Designing a minibinder for the thioester hydrolase YbgC

How can a small protein hold the edge of a beta strand? Its backbone must supply matching hydrogen bonds while its side chains accommodate greasy, aromatic and charged neighbors. That is the problem at this site on YbgC, an acyl-CoA thioester hydrolase from the PVC group of bacteria. The structures and binding effects described here, however plausible, are computed predictions rather than measurements.

The target sequence is MSETPLASCKTVIRVRYCETDAMSYLHHANFFNYFEIGRTELFRQQGGNYRTMEERGFFLVVVHIECDYKSPGRYDDELTLETRLARQTPAKLEHEYTVMRGETLIAKGKSTLACVDRTGQVQRLTDEILFGDRLSKSRV

The 73-residue binder starts as GKGDIFLMSVIESWPYTDKNGKEYYARIETTYYLTKNGNIRKEQKVLKSNLTKEQLEKVKKMKSLVDFMKIFQ

In silico complex, binder last:
């Protein structure tokens, strides 16, 4: 885990009833949905927008994702998700995730994303691909 | 399978420490492929664990960390 990330953000998530099983425990698959929320928000804070990037023909796809479950989450828990951009190369974006309930560690995760075009061909990650939609910023 | 296209991999790590301090864990990789028929196929591989085969089969079906803890109760 990087000591100093390239970028980071914190997102507050309230666990909803629909995200839990019959015993009110958070279904583990929802951590991956939380990670997506976090990296989407982080990209937006960096000046990017996935939707407009996709309209330009570039798609970030998950190649690898992982989660270390530490403690159970429950309905109505207030979770703090920290999302960190740990590494960016021309080939991939690597994020790290930490989910806390107060001072209790709930889960940790990592993801690796690659960029493809509409035909599925791998694209190099450049600032132009990631942030080159300035004329499209007028979207509501 | 033959001709399947790799899509992504997922790794999950499941921990539990019982009342006596004994640690149980399973680290499992699930890899997803697109088959020639257009369906999604998955493969699961145990990367590291101290569980029995029977316990690992239960882990593959679990929904939450509490389900994992119940294996040892």
């Amino acid at each position: 885990m990087s000591e100093t990330p390239l970028a980071s953000c914190k997102t507050v998530i309230r666990v909803r009833y629909c995200e839990t099983d019959a015993m009110s425990y958070l279904h583990h698959a929802n951590f991956f949905n939380y990670f997506e929320i976090g990296r989407t928000e982080l990209f937006r804070q960096q000046g990017g927008n996935y939707r407009t990037m996709e309209e330009r023909g570039f798609f970030l796809v998950v190649v690898h994702i992982e989660c270390d479950y530490k403690s159970p989450g429950r309905y109505d828990d207030e979770l703090t998700l920290e999302t960190r951009l740990a590494r960016q190369t021309p080939a991939k974006l690597e994020h790290e995730y930490t989910v806390m309930r107060g001072e209790t560690l709930i889960a940790k995760g990592k993801s690796t994303l690659a960029c493809v075009d509409r035909t599925g061909q791998v694209q190099r990650l450049t600032d132009e691909i990631l942030f080159g939609d300035r004329l499209s910023k007028s979207r509501v | 399978g033959k001709g399947d296209i790799f899509l992504m991999s997922v790794i999950e790590s499941w921990p539990y420490t019982d009342k006596n301090g004994k640690e149980y864990y399973a680290r499992i990789e699930t890899t997803y492929y697109l088959t020639k028929n257009g369906n999604i196929r998955k493969e699961q591989k145990v990367l590291k664990s101290n569980l029995t085969k029977e316990q690992l089969e239960k882990v593959k079906k679990m929904k939450s960390l509490v389900d994992f803890m119940k294996i040892f109760q």

The binder's first strand pairs with the target strand running from V62 to Y69, while a binder loop and helix lie near target Y25, H27, H28 and P72. Each design changes the binder and is compared with the parent sequence, meaning the best one so far.

1. Binder F6 rests on target V63, binder M8 on V62 and V63, and binder R27 forms salt bridges with target E66 and D68. In the model, does F6L/M8L/R27K tighten or loosen the complex? Neither; it is about unchanged. L6 and K27 make no lasting contact, while L8 also reaches target H64. The lost contacts may be dispensable, or offset by the gains.

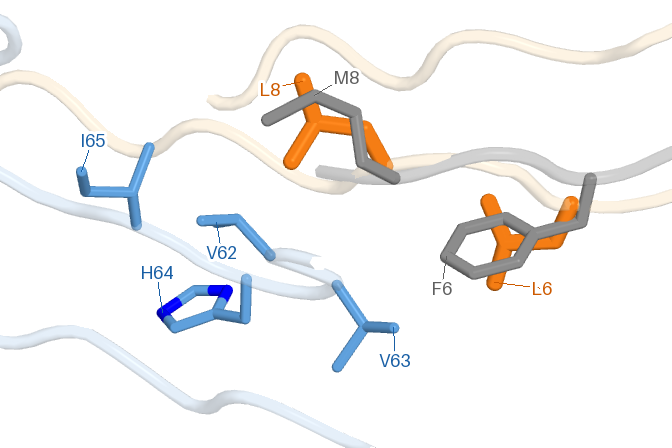
M8L and F6L beside target V62, V63, H64 and I65, with old side chains gray, new ones orange and target residues blue. The close-ups each come from a single predicted structure, whose polar contacts are dashed; the text counts only contacts that most of the models share.

2. Besides M8, this design changes binder S9, which pairs with the target backbone and hydrogen-bonds to H64, and binder K63, which meets target H27 and the H28 backbone. What does M8F/S9V/K63H do to predicted affinity? Nothing meaningful. Contacts with target V62 and H64 go, but the backbone bonds survive, suggesting that they matter more.

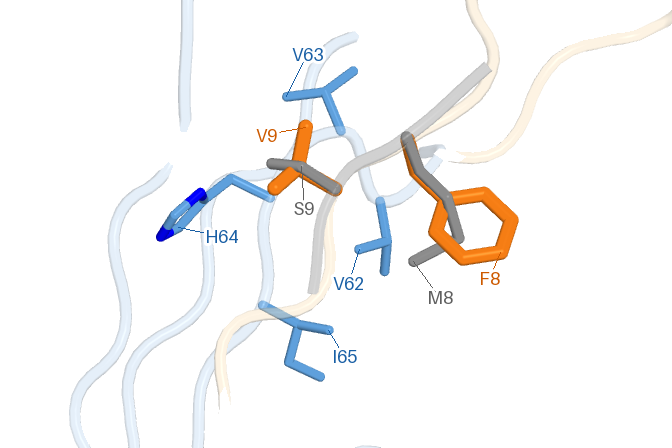
S9V and M8F beside target V62, V63, H64 and I65.

3. Binder P15 leans on target Y69. Is P15S a predicted improvement or a regression? An improvement, and it enters the parent sequence. Serine only grazes Y69, so the contacts do not explain the gain. Removing proline's rigid ring may let the strand settle more comfortably.

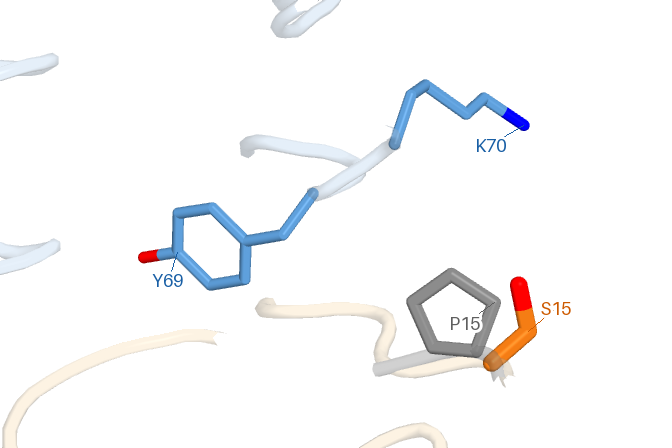
P15S beside target Y69 and K70.

4. Binder S13 pairs with the backbone of target C67 and Y69 and hydrogen-bonds to D68. Should the binder bind better or worse after S13P? Far worse, the model predicts, and no reliable complex emerges. Proline lacks a backbone amide hydrogen, so it probably interrupts the strand pairing.

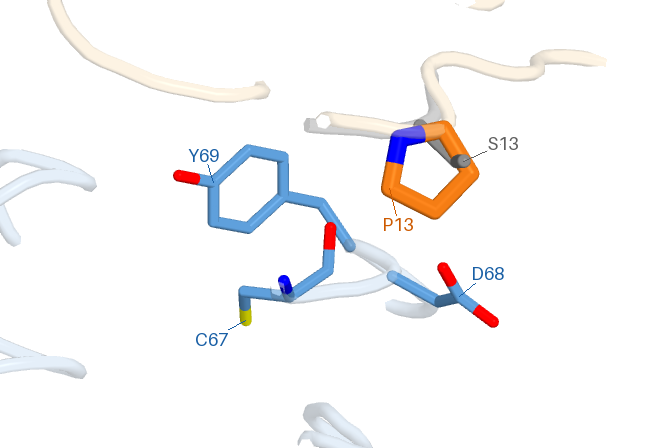
S13P laid onto the earlier design's pose, beside target C67, D68 and Y69.

5. Binder I11 lies against target H64 and E66, binder W14 against H28 and Y69, and binder S64 brushes D21, Y25, L26 and H28. Is I11V/W14Q/S64T expected to engage the target more strongly? Yes, and all three changes are carried forward. V11 keeps its contacts, Q14 touches Y69, T64 settles against Y25 and H27, and binder L65 gains a backbone hydrogen bond to H28. A better-seated loop may outweigh the polar contacts lost at target H28 and D68, though no single change can be credited.

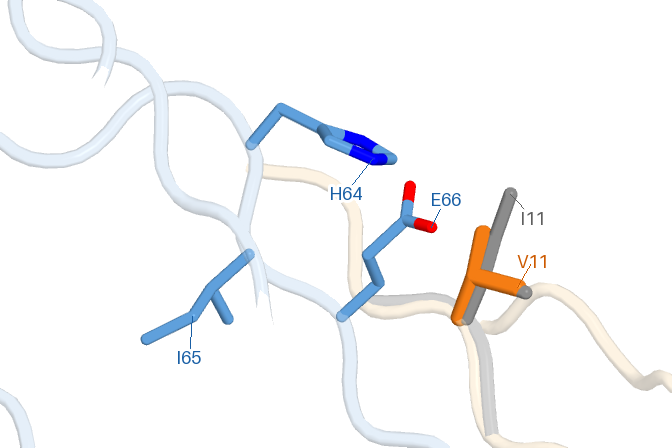
I11V beside target H64, I65 and E66.

6. Binder K63 still meets target H27 and the H28 backbone. Is K63R predicted to improve on the parent sequence? No, they are roughly equal. Arginine makes the same contacts, and binder S13 and R27 regain polar links to target D68 without evident benefit. As with histidine in design 2, the backbone seems to do the work.

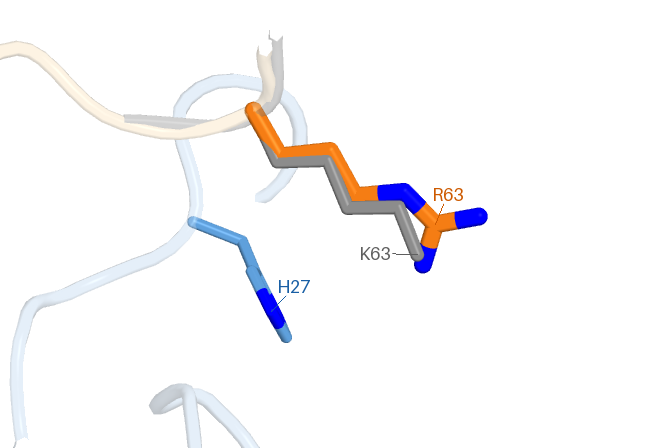
K63R beside target H27.

7. Binder M8 covers target V62 and V63, binder V10 meets F32 and I65, and binder L65 nestles against Y69, K70, S71 and P72. Does M8Y/V10W/L65V tighten or loosen the modelled complex? It loosens it greatly, leaving no dependable pose. Tryptophan may crowd its site and valine may underfill another, but the effects cannot be separated.

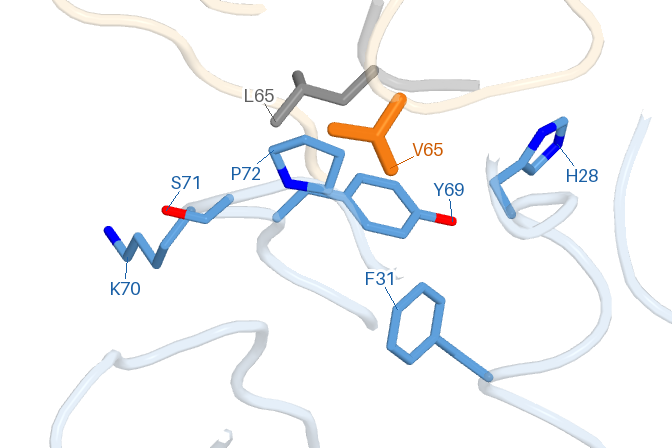
L65V beside target H28, F31, Y69, K70, S71 and P72.

8. Binder S9 hydrogen-bonds to target H64, and binder L65 lies along Y69 through P72. What does S9V/L65E do to computed affinity? It lowers it. V9 keeps the strand pairing, but E65 loses target K70 and S71, and binder T64 slips off H27. Since S9V was tolerated in design 2, the likelier cause is a charge placed where leucine made nonpolar contacts.

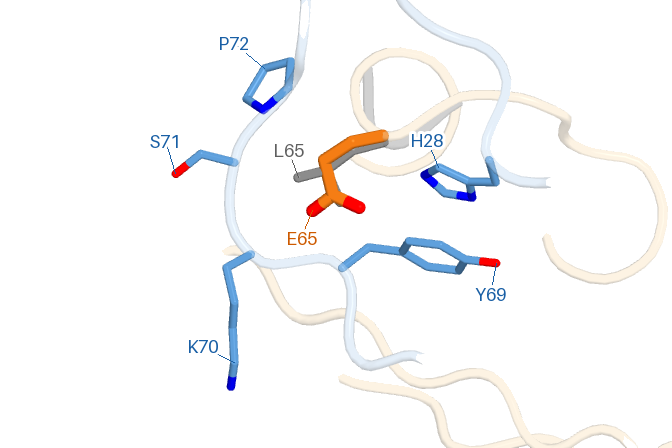
L65E beside target H28, Y69, K70, S71 and P72.

9. Binder V10 sits against target F32 and I65. Is V10F an improvement or a regression in predicted binding? A regression. Phenylalanine touches the same residues, so the greasy patch probably has little room for a ring, which would also fit the result with tryptophan.

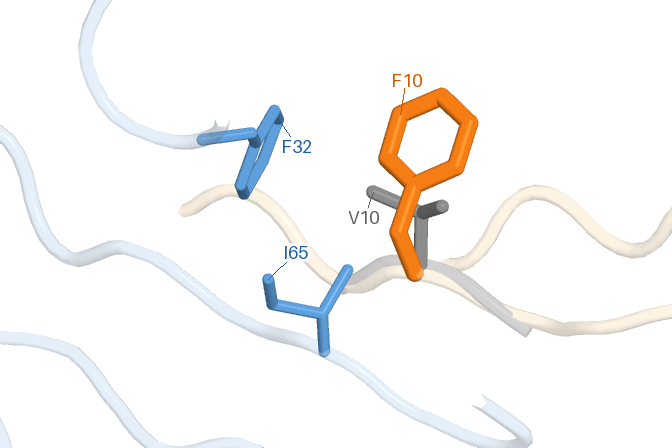
V10F beside target F32 and I65.

10. Binder V11 and S13 pair with the target backbone, and between them E12 hydrogen-bonds to target Y69. Would predicted binding be better or worse after V11Q/E12V/S13A? Far worse, with no trustworthy placement of the binder. Valine cannot make the glutamate's side-chain hydrogen bond, though any of the three changes could contribute.

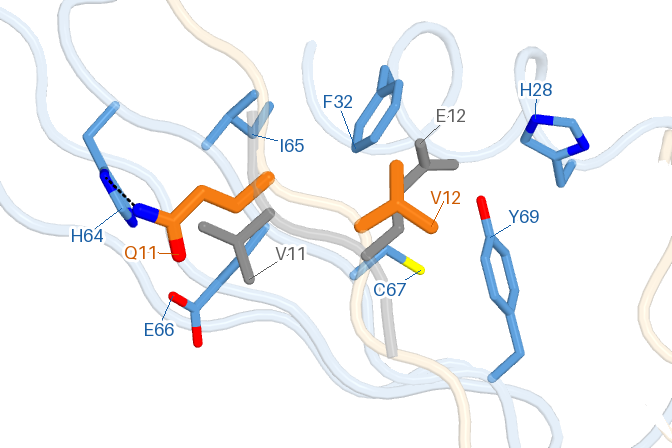
V11Q and E12V beside target H28, F32, H64, I65, E66, C67 and Y69.

11. Binder R27 forms a salt bridge with target E66, and binder L65 lies along Y69 through P72. Will R27Q/L65H engage the target more strongly in the model? No, much less strongly. The salt bridge disappears, and H65 reaches target F31 and G73 while giving up K70, S71 and the backbone bond to H28. Design 1 tolerated losing that salt bridge, so suspicion falls on replacing the leucine.

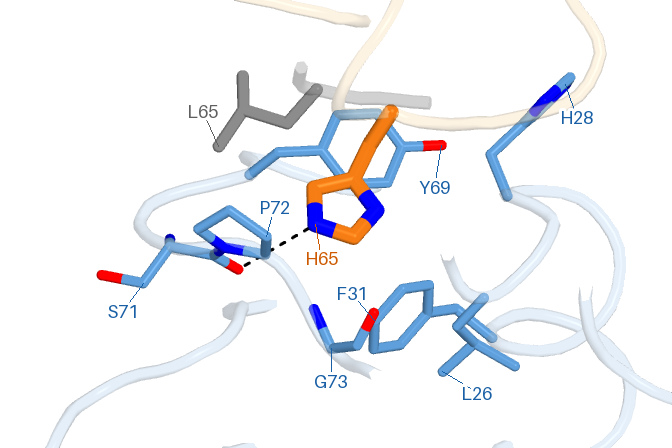
L65H beside target L26, H28, F31, Y69, S71, P72 and G73.

12. Binder M8 touches target V62 and V63, and binder V11 touches H64 and E66. Is M8P/V11I a predicted advance on the parent sequence? No, a large step backward. I11 keeps the same contacts, while P8 loses V63. Leucine and phenylalanine were tolerated at position 8, so proline plausibly distorts the strand.

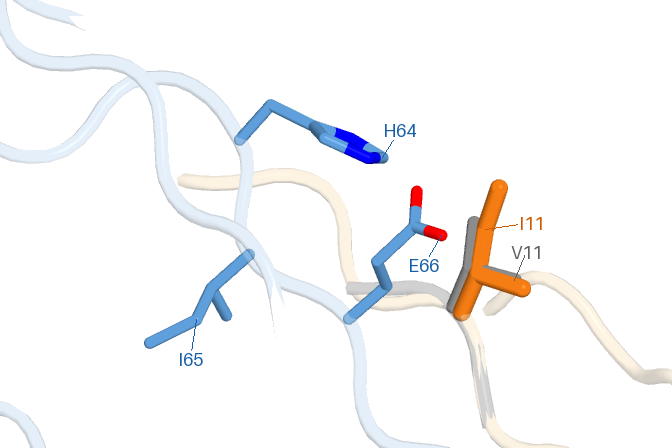
V11I beside target H64, I65 and E66.

13. Neither binder A26, in the second strand, nor M62, in the loop, stays in contact with the target. Does A26V/M62A tighten or loosen the computed complex? It tightens it, and both changes join the parent sequence. A62 merely skims target H28 and V26 stays clear, so the contacts offer little explanation. Valine's preference for strands might steady the binder's own fold.

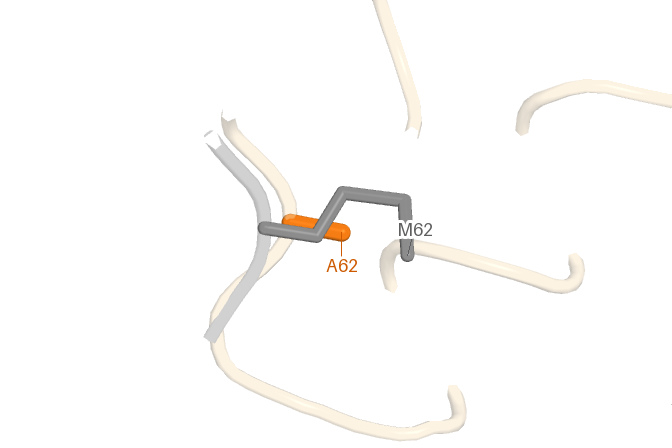
M62A, with no target residue close enough to be drawn.

14. Binder S9 pairs with target V63 and I65 and hydrogen-bonds to H64. What does S9Y do to expected affinity? It holds steady. Tyrosine keeps the backbone bonds and lies against H64, which binder V11 no longer touches. This position apparently accepts quite different side chains.

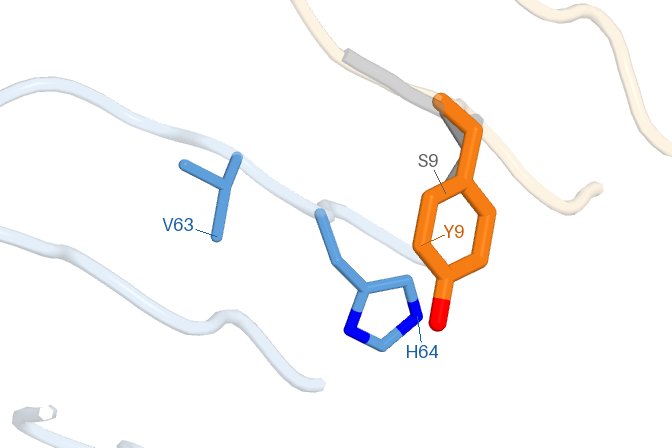
S9Y beside target V63 and H64.

15. In the current parent sequence, binder Q14 hydrogen-bonds to target H28 and touches Y69. Is Q14H a modelled improvement or a regression? A regression. Histidine keeps both interactions and also presses against H28, so the contacts do not account for the loss. A flexible amide may simply fit better than a ring.

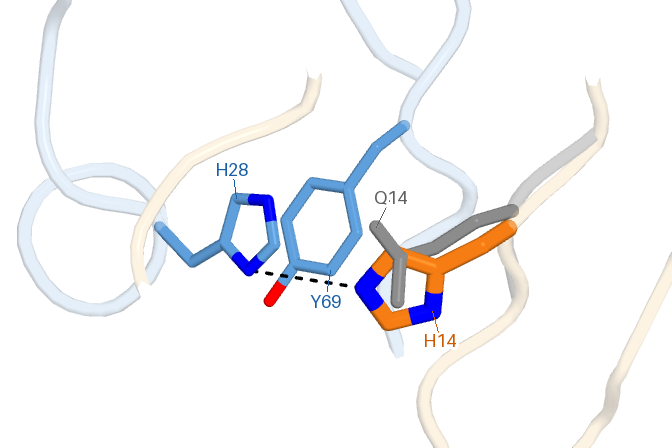
Q14H beside target H28 and Y69.

16. Binder E12 lies against target F32 and Y69, hydrogen-bonding to the latter, while binder D67 sits near the like-charged target D21. Is binding predicted to be better or worse after E12Y/D67S? Far worse. Y12 touches both rings but loses the hydrogen bond, S67 makes no lasting contact, and binder M69 leaves target P72. Any relief of repulsion seems to be outweighed, perhaps by the missing glutamate.

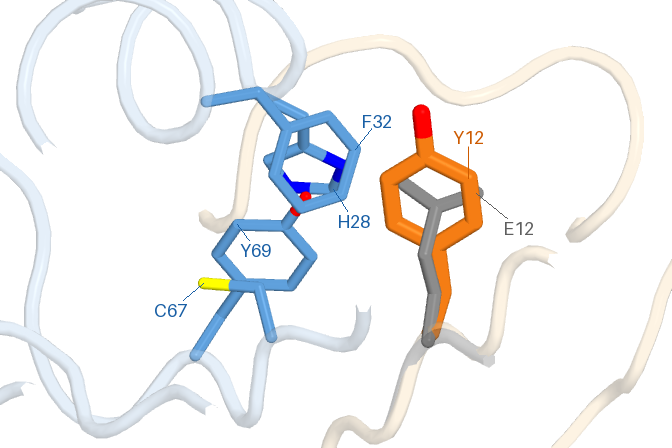
E12Y beside target H28, F32, C67 and Y69.

17. Binder E12 again starts against target F32 and Y69. Will E12K alone strengthen predicted engagement? No, it weakens it greatly, and the model finds no convincing complex. Lysine reverses the charge and cannot accept a hydrogen bond from Y69. Together with the valine and tyrosine variants, this suggests a specific need for the carboxylate.

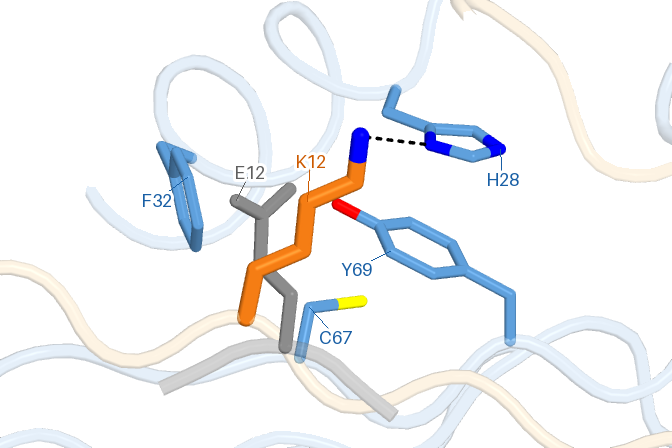
E12K beside target H28, F32, C67 and Y69.

18. Binder V11 meets target H64 and E66, binder S13 meets D68, and binder Q14 meets H28 and Y69. Is V11E/S13F/Q14T predicted to surpass the parent sequence? No, it falls far behind, without a credible pose. Glutamate may repel target E66 and phenylalanine may crowd D68, but neither is tested alone.

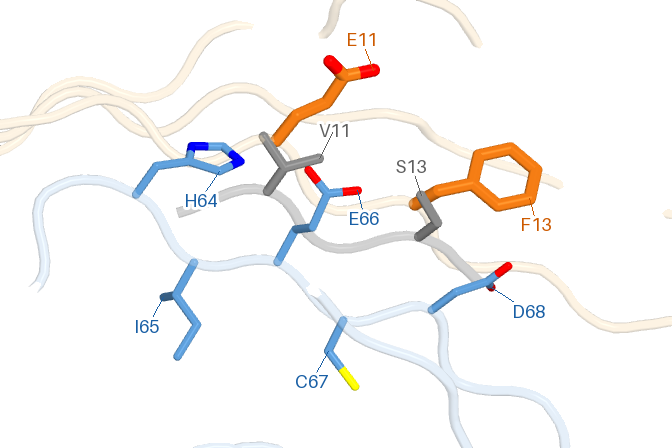
V11E and S13F laid onto the earlier design's pose, beside target H64, I65, E66, C67 and D68.

The best overall is design 13, which carries I11V/W14Q/P15S/A26V/M62A/S64T. It has a confidently modelled interface and is predicted to bind far better than the starting design.

Its sequence is GKGDIFLMSVVESQSYTDKNGKEYYVRIETTYYLTKNGNIRKEQKVLKSNLTKEQLEKVKKAKTLVDFMKIFQ

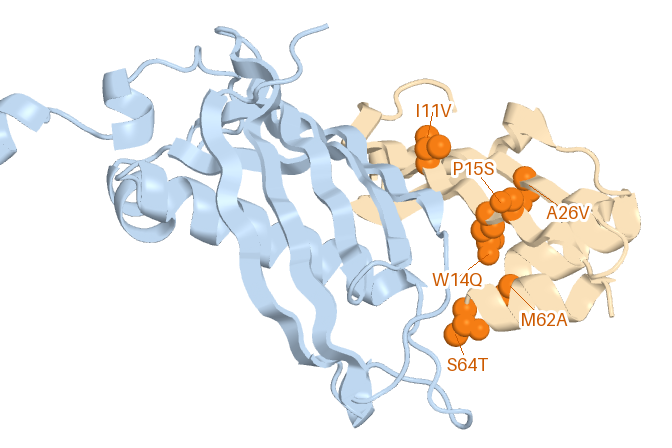
The whole final complex, with the target pale blue, the binder pale orange and side chains that differ from the start as orange spheres.

What, then, does this target want? The predictions favor a binder strand that pairs with the target backbone through positions 9, 11 and 13. Along it, they favor a hydrophobic residue at 8, compact valines at 10 and 11, glutamate at 12 against target F32 and Y69, a small serine at 13 and glutamine at 14 near target H28. In the binder's loop and helix, they favor leucine at 65 against target Y69 through P72, supported by T64 and V66 near target Y25, although some of these preferences rest on combined changes.

Binder positions 9 and 63 appear permissive as long as their backbone bonds survive. The predictions argue against proline in the pairing strand, aromatic bulk at 10, histidine at 14, and replacing either E12 or L65.